The target is the immunity protein Imm6, from the Terrabacteria group.

Target sequence: MENYKLANFMQILTECLSSYLKKKEDIVFVKKTLEMTQDFLLDKETVSPDALYDRLENINEEDILTYFDLDKESAPSVWVCIADFVAYICKLSYDESGEKYLPETIEAVDEATLTEFFTQYKENLSLFSDLSVAATTALQEKEVDLTDEAVHTYYVQLFGDDK

Starting minibinder: IEEQIEKLKNPPDTPDGNVALFSEVIRVARETGDKNLNIIARFIEIAKSGIVYHQKNPEKRYTPEEEELALKQFRDRSIRMLEKWLEQKRKQ

The two are predicted to dock like this:
């Protein structure tokens, strides 16, 4: 059985960010996108990798790239976390599908992508004072497995132990 | 960066030339070390990667009209992002 514990952790974290976007239509778009990533995590065959990639970039300009470009008000760190997470899920989806071709930026998704996600998430925690409680509450309510080694490492990085 | 904007406004005639231009813009942007410009470069790289994906995948290949539209859209977006960055930089 494939282990998506880190992806599930990131899914919940990213869901908490969508309400910090300033435009209602962007919130709706991102929430729909995160329904698609959640569907993939629950059943890999429900969403194709190209369908996930289209949320990042497509020829009709109904995508994260365009909405980030047009958004002059929301914190860029919110958009960067959303883009990094969707790219991460795209990579998982392409890898599971066995597709011969995938976008180079998705192929290049690696630990540096995760590092950027969590660094930018920390920035969001400093920008939005109620985000820490919202995120940790959501993680508890969804019963996210915080004992996984990678999940635990990032949890401590974000929410930390002040001692 | 002004030079890159001018090149984007007067682009090569070929799709491959445009992809090379995007690569140049990405490289120059990253060499500055500027945090916000590196974010812009990241998004330009996603757009470039999407065009290349549709060039390489026979089942998803753009028609010539779709390819030209995509190239134009990404040039226009890149110009908009870079000009906004320049304007913000002058205010600092």
């Amino acid at each position: 059985m494939e282990n998506y514990k880190l992806a599930n952790f990131m899914q919940i974290l990213t869901e908490c960010l969508s309400s910090y976007l300033k435009k209602k239509e962007d919130i709706v778009f991102v929430k729909k996108t995160l329904e698609m990533t959640q569907d993939f995590l629950l059943d890999k065959e429900t969403v194709s990798p190209d369908a996930l990639y289209d949320r990042l970039e497509n020829i009709n300009e109904e995508d994260i790239l365009t909405y980030f470009d047009l958004d002059k008000e929301s914190a860029p760190s919110v958009w960067v976390c959303i883009a990094d997470f969707v790219a991460y899920i795209c990579k998982l989806s392409y890898d599971e599908s066995g597709e011969k071709y995938l976008p180079e930026t998705i192929e290049a998704v690696d630990e540096a992508t995760l590092t950027e996600f969590f660094t930018q998430y920390k920035e969001n925690l400093s920008l939005f004072s109620d985000l820490s409680v919202a995120a940790t509450t959501a993680l508890q309510e969804k019963e996210v497995d915080l004992t996984d080694e990678a999940v635990h490492t990032y949890y401590v990085q974000l929410f930390g132990d002040d001692k | 960066i002004e030079e890159q904007i001018e090149k984007l406004k007067n682009p090569p005639d070929t799709p491959d030339g445009n992809v090379a231009l995007f690569s140049e813009v990405i490289r120059v942007a990253r060499e500055t070390g500027d945090k916000n410009l590196n974010i812009i470069a990241r998004f330009i790289e996603i757009a470039k990667s999407g065009i290349v994906y549709h060039q390489k995948n026979p089942e998803k290949r753009y028609t010539p009209e779709e390819e030209e539209l995509a190239l134009k859209q990404f040039r226009d977006r890149s110009i908009r992002m870079l000009e906004k960055w320049l304007e913000q930089k002058r205010k600092q």

Every structure and outcome here is a computer prediction, and nothing has been measured in a laboratory.

## E66->Q

What happens when E66->Q takes a negative charge off the binder's fourth helix? Predicted binding is essentially unchanged, and the starting design remains the current lead. Glutamate and glutamine both rest against the target's I59. They are similar in size and shape, which probably matters more to this nonpolar neighbour than their charge.

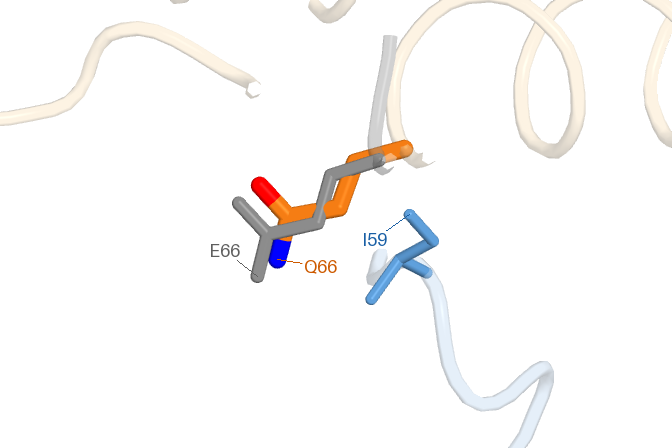
The binder's E66->Q, with the old side chain in gray, the new one in orange and the target's I59 in blue. In every panel, a dashed line is a polar contact in that particular model; the text counts only contacts that most of the models share.

## I46->T

How does I46->T fare in the binder's third helix? This candidate ranks worse. Isoleucine lies against the target's L65 and T105, while its backbone hydrogen bonds to the target's Y53. Threonine is smaller and more polar, so it may fill that space poorly. The candidate cannot be placed on the target with confidence, however, which leaves this explanation untested.

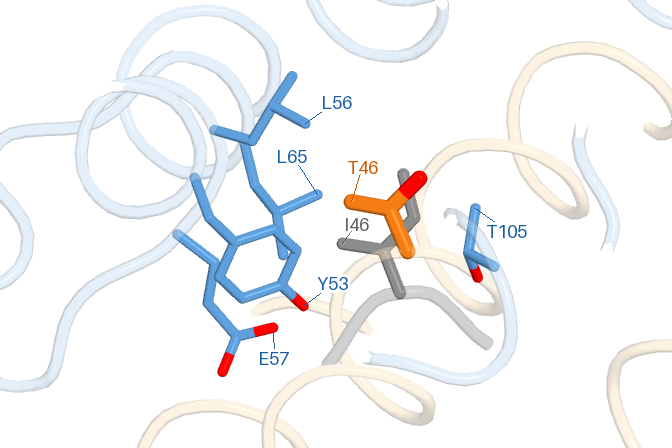
I46->T among the target's Y53, L56, E57, L65 and T105.

## R77->K

Does it matter if R77->K exchanges one positive side chain for another in the fourth helix? Predicted binding is greatly improved, and this candidate becomes the current lead.

Lysine keeps arginine's salt bridge to the target's E61, its hydrogen bond to T66 and its packing against L65, T66 and D69, and it now also lies against E61. Elsewhere, the binder's F74 moves from the target's E57 to L65, the binder's K84 gains a hydrogen bond to the target's backbone at D71, and the binder's I46 leaves the target's T105. The slimmer lysine tip may let the helix settle more comfortably while preserving the charge pair.

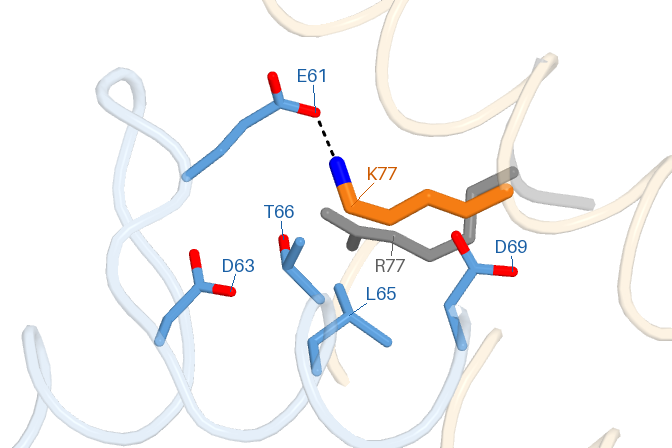
R77->K beside the target's E61, D63, L65, T66 and D69.

## Y53->R

What does Y53->R do in the binder's third helix? It comes out behind in the prediction. The binder's tyrosine hydrogen bonds to the target's D50 and lies along the target loop of Y101, L102 and P103. Arginine forms salt bridges with D50 and D54 and touches the target's Y53 and P103, but loses Y101 and L102. The new charge pairs apparently cannot make up for a broad ring against that loop.

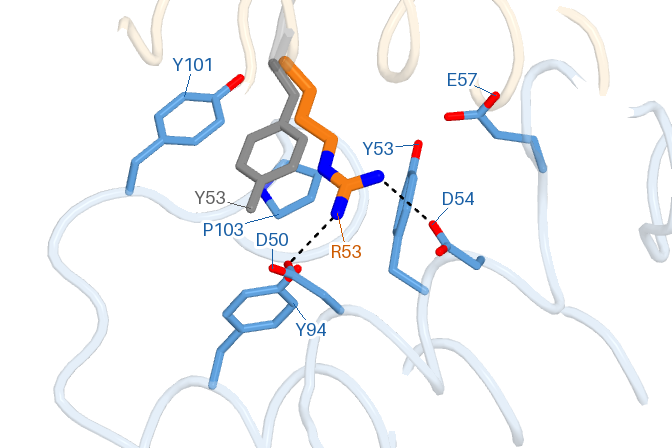
The binder's Y53->R with the target's D50, Y53, D54, Y101 and P103.

## Q73->L

Suppose Q73->L makes a polar position in the fourth helix hydrophobic: what follows? Predicted binding is reduced. Both side chains touch the target's E61, but only glutamine can hydrogen bond to the backbone of the target's I59. Losing that bond may contribute, as may placing a nonpolar group beside polar atoms. A new hydrogen bond from the binder's K84 to the target's D69 backbone does not appear to compensate.

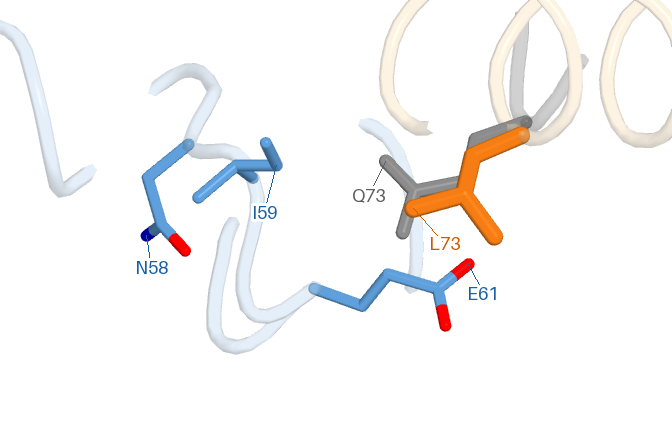
Q73->L next to the target's N58, I59 and E61.

## K60->R

Where does K60->R, in the loop between the binder's third and fourth helices, leave the design? It ranks better and is carried forward alongside R77->K. Lysine forms a salt bridge with the target's D50, whereas arginine bridges both D50 and D54 and also packs against D50. Its broad, branched tip seems well suited to acids a helical turn apart. The gain comes even though the binder's G50 loses its backbone hydrogen bond to the target's Y53.

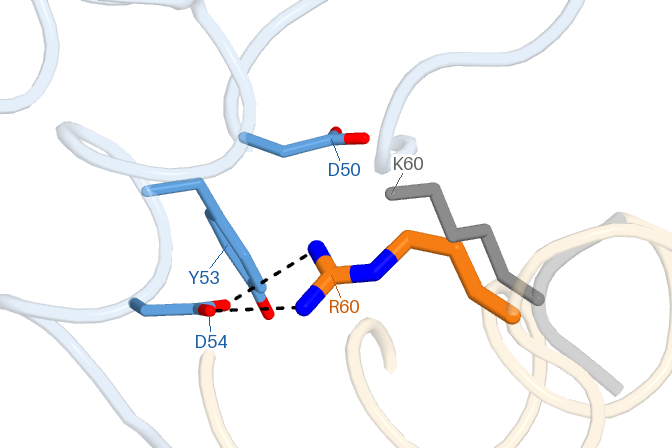
K60->R with the target's D50, Y53 and D54.

## A47->G

What comes of removing a methyl group from the third helix with A47->G? The candidate ranks about level with the current lead and is not kept. Alanine only grazes the target's L65, as does glycine, so there seems little to lose. Elsewhere, the binder's K77 gains packing against the target's E61, while the binder's E59 approaches the similarly charged E99 of the target.

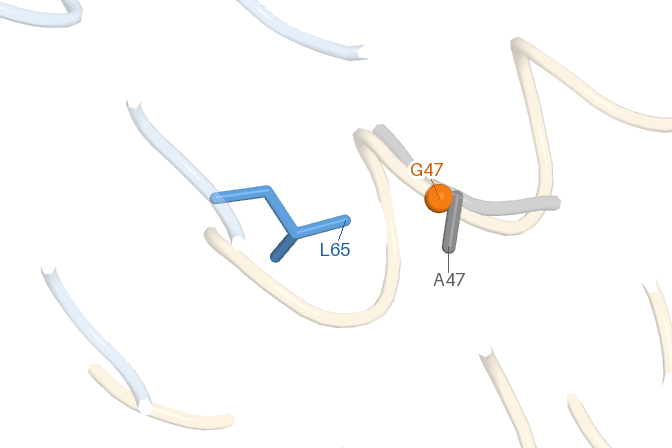
A47->G near the target's L65.

## Q73->N

And if Q73->N shortens the fourth helix's glutamine but keeps its amide? Predicted binding is about the same, so glutamine stays. Asparagine still touches the target's E61 but lacks the hydrogen bond to the I59 backbone, and the binder's L69 also loses contact with I59. That bond therefore looks dispensable, which suggests that leucine's setback here has more to do with its hydrophobic character or shape.

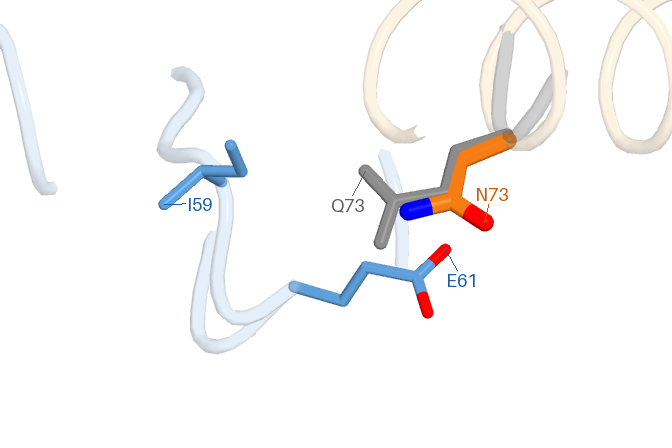
Q73->N beside the target's I59 and E61.

## P58->F

How does the binder's connecting loop respond to P58->F? The candidate falls far behind in the prediction. Proline sits against the target's Y101, while phenylalanine finds no stable contact with the target. Proline rings often pack well on aromatic faces, and they also restrict the backbone. The mutation may therefore cost both a contact and the loop shape that presents it.

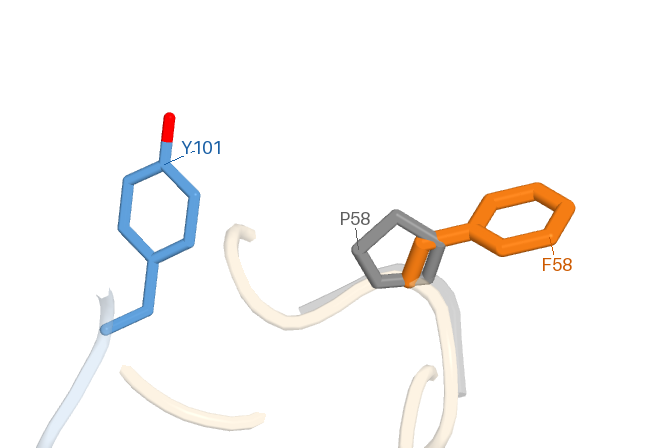
P58->F with the target's Y101.

## K84->A

What is the effect of K84->A, further along the fourth helix? Predicted binding hardly changes, and the current lead stands. Lysine's hydrogen bond to the backbone of the target's D71 disappears, and alanine only brushes the target's K72. Meanwhile, the binder's Y53 gains contact with the target's Y53. The lysine's bond seems to add little overall, perhaps because it holds a positive charge near K72.

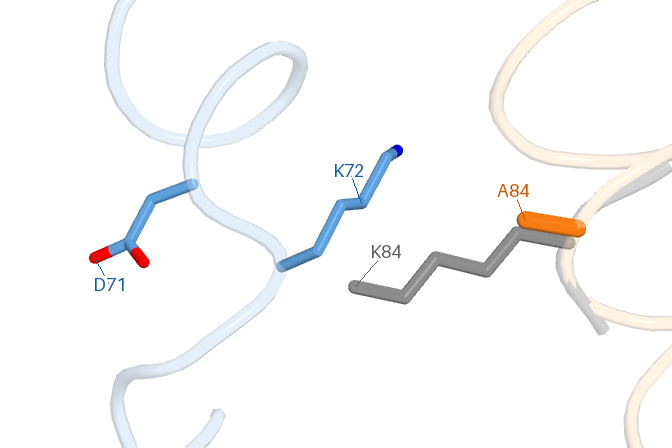
K84->A near the target's D71 and K72.

## F43->W

How does a larger ring in the third helix, F43->W, compare? It ranks worse. Phenylalanine occupies a hydrophobic patch formed by the target's L65, F68, W79 and A83. Tryptophan keeps these neighbours and adds I64, but the binder's M81 loses contact with the target's D69. The extra bulk may push the neighbouring helix slightly out of place, so reaching more residues need not mean fitting better.

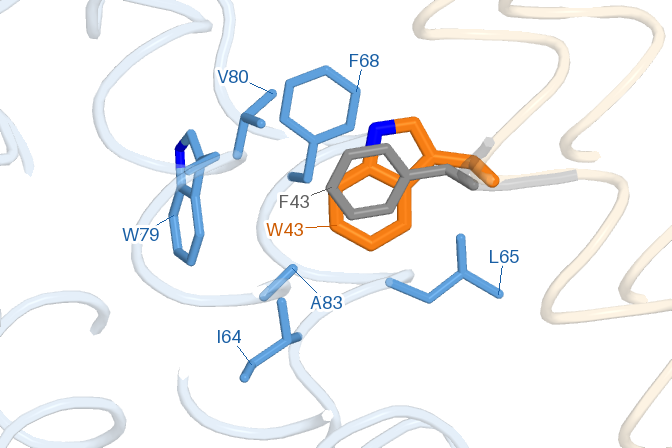
F43->W among the target's I64, L65, F68, W79, V80 and A83.

## K84->W

What about tryptophan in the fourth helix, through K84->W? Predicted binding is improved, and this mutation joins the current lead. The hydrogen bond to the target's D71 backbone gives way to packing against K72, whose long, positively tipped side chain is a natural partner for an aromatic ring.

The binder's I40 also gains contact with the target's F68, and the binder's F43 with the target's I64 and V80. Since alanine at position 84 makes little difference, the benefit probably comes from adding the ring rather than from removing the charge.

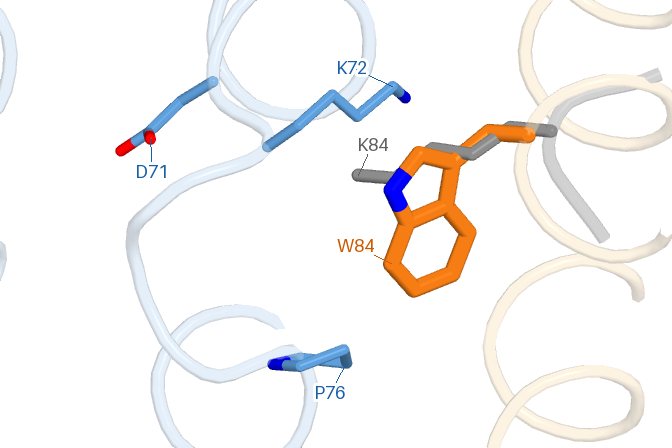
K84->W with the target's D71, K72 and P76.

## A47->L

What happens when A47->L enlarges a small residue in the third helix? The prediction puts this candidate behind the current lead. Leucine packs against the target's L65, which alanine scarcely reaches, and the binder's I46 gains contact with the target's L65 and T105. However, the binder's I39 loses the target's F68 and P76, and the binder's I40 also loses F68. Added bulk here seems to lever the earlier part of the helix away.

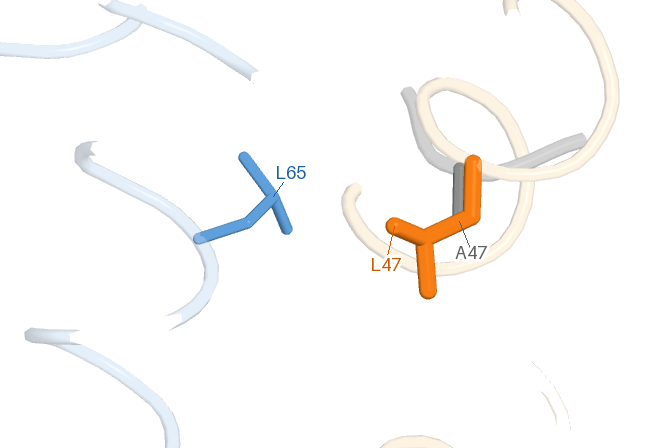
A47->L beside the target's L65.

## S49->D

Does an acid in the third helix, from S49->D, shift the ranking? The candidate comes out roughly even, and serine is retained. Serine hydrogen bonds to the target's T105 side chain and to the backbone of E104 and T105. Aspartate keeps the bonds to T105 and packs against both residues, but loses the E104 bond and brings like charges together. The binder's E45 also leaves T105. The surviving hydrogen bonds may explain the tolerance.

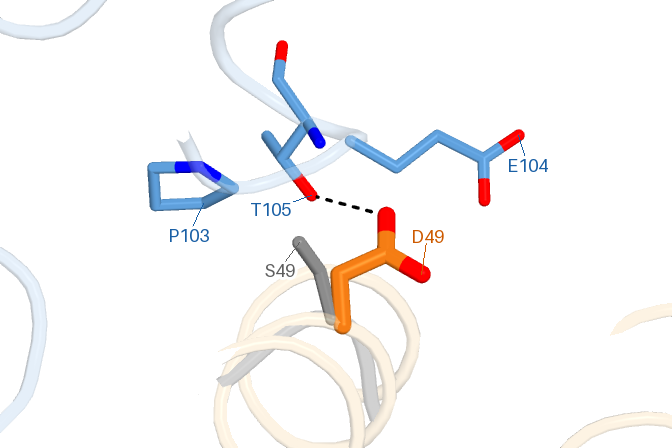
S49->D next to the target's P103, E104 and T105.

## F43->Y

What difference does a hydroxyl make, added in the third helix by F43->Y? Predicted binding is sharply reduced. In the current lead, phenylalanine touches the target's I64, L65, F68, W79, V80 and A83, whereas tyrosine keeps only L65. The binder's I39 and I40 also lose the target's P76 and F68, respectively. Burying a hydroxyl without a hydrogen bond partner is costly, which probably keeps the ring from seating in this patch.

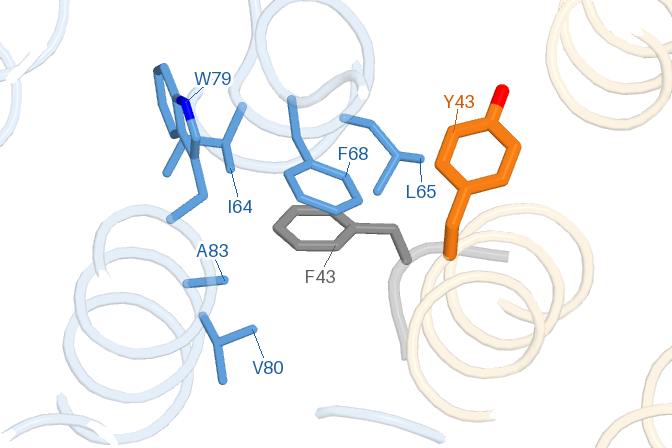
F43->Y with the target's I64, L65, F68, W79, V80 and A83.

## F74->L

How does F74->L, a smaller hydrophobic residue in the fourth helix, turn out? It ranks worse. Phenylalanine reaches the target's L65, but leucine makes no lasting target contact, perhaps because it is too short.

The third helix shifts too. The binder's I46 and G50 gain backbone hydrogen bonds to the target's Y53, and I46 trades the target's E57 for T105. Against this, the binder's F43 loses the target's V80, and the binder's S49 loses a hydrogen bond to T105.

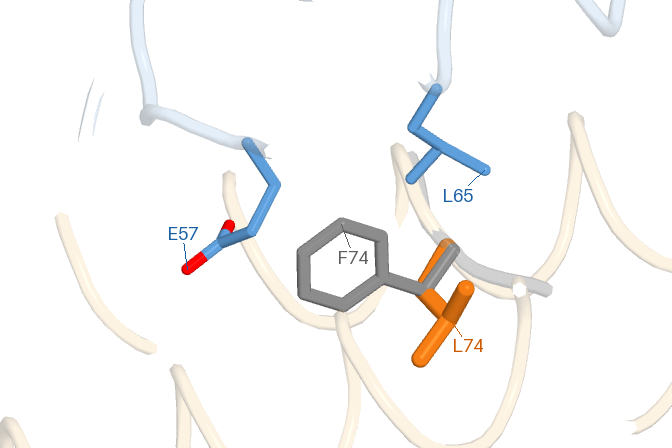
F74->L near the target's E57 and L65.

## K77->H

What does K77->H do in the fourth helix? Predicted binding is nearly unchanged, so lysine stays. Histidine replaces the salt bridge to the target's E61 with a hydrogen bond, also bonds to T66 and D69, and keeps the packing against L65, T66 and D69. This site apparently accepts a well-placed polar side chain even without a salt bridge.

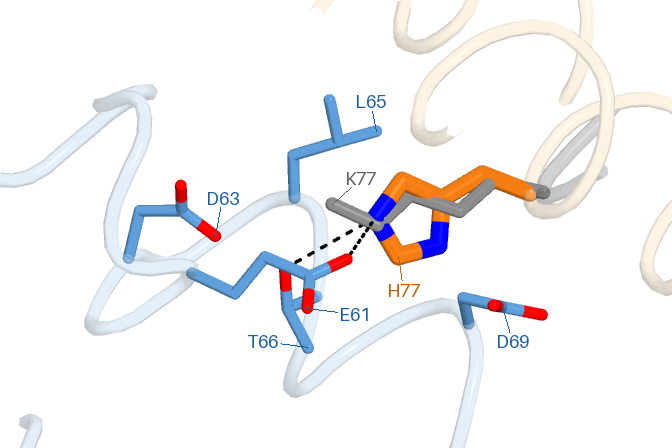
K77->H among the target's E61, D63, L65, T66 and D69.

## E66->K

What if E66->K reverses a charge in the fourth helix? The candidate ranks about the same and is not adopted. Glutamate rests on the target's I59, while lysine only skims it. Elsewhere, the binder's H54 gains a hydrogen bond to the target's E57, the binder's E59 nears the target's E99, and the binder's K77 loses its packing against the target's E61. With negative, neutral and positive residues all ranking alike, charge at position 66 seems unimportant.

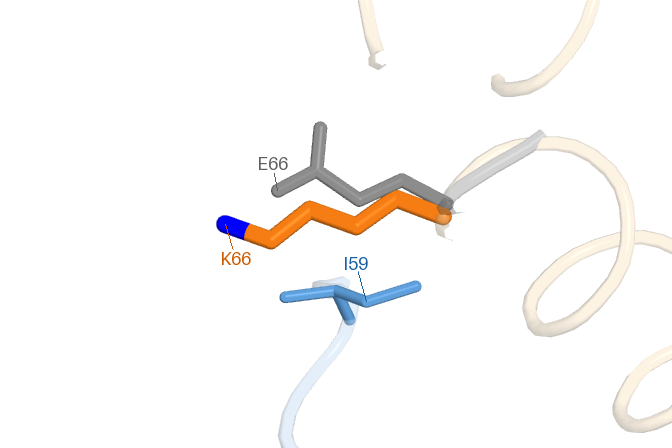
E66->K beside the target's I59.

## The best design and what the target favors

The best design carries R77->K, K60->R and K84->W. It ranks far better than the start, and its interface is predicted with confidence.

Final sequence: IEEQIEKLKNPPDTPDGNVALFSEVIRVARETGDKNLNIIARFIEIAKSGIVYHQKNPERRYTPEEEELALKQFRDKSIRMLEWWLEQKRKQ

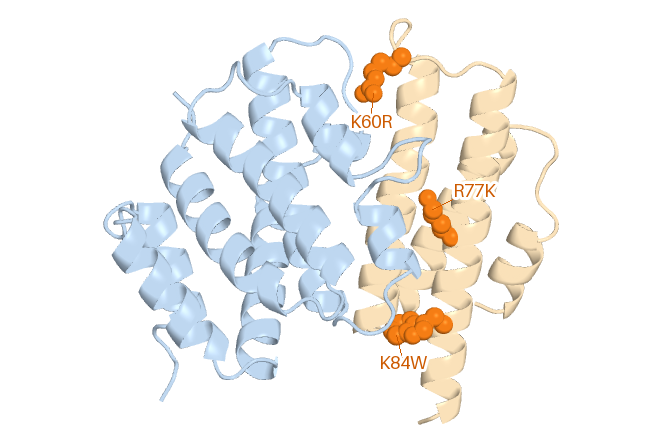
The final complex, with the target in pale blue, the binder in pale orange and the side chains that differ from the start as orange spheres.

The predictions favor a closely fitted hydrophobic centre. The binder's F43 sits in the patch around the target's L65, F68 and W79, supported by binder residues I39, I40 and F74, with isoleucine preferred over threonine at position 46. Rings are favored at the edges as well: the binder's Y53 and P58 against the target's Y101 loop, and the binder's W84 against the target's K72.

For the target's acidic patches, the predictions favor arginine at binder position 60, spanning D50 and D54, but lysine or histidine over arginine at position 77, beside E61. The binder's K35, R42 and R80 also form modelled salt bridges, though no candidate tests them. An amide suits binder position 73, position 49 accepts serine or aspartate, and position 66 tolerates either charge.

The changes to avoid in the binder, by these predictions, are a hydroxyl or larger ring at 43, extra bulk at 47, leucine at 73 or 74, and replacements at 53 or 58 that give up contact with the target's Y101.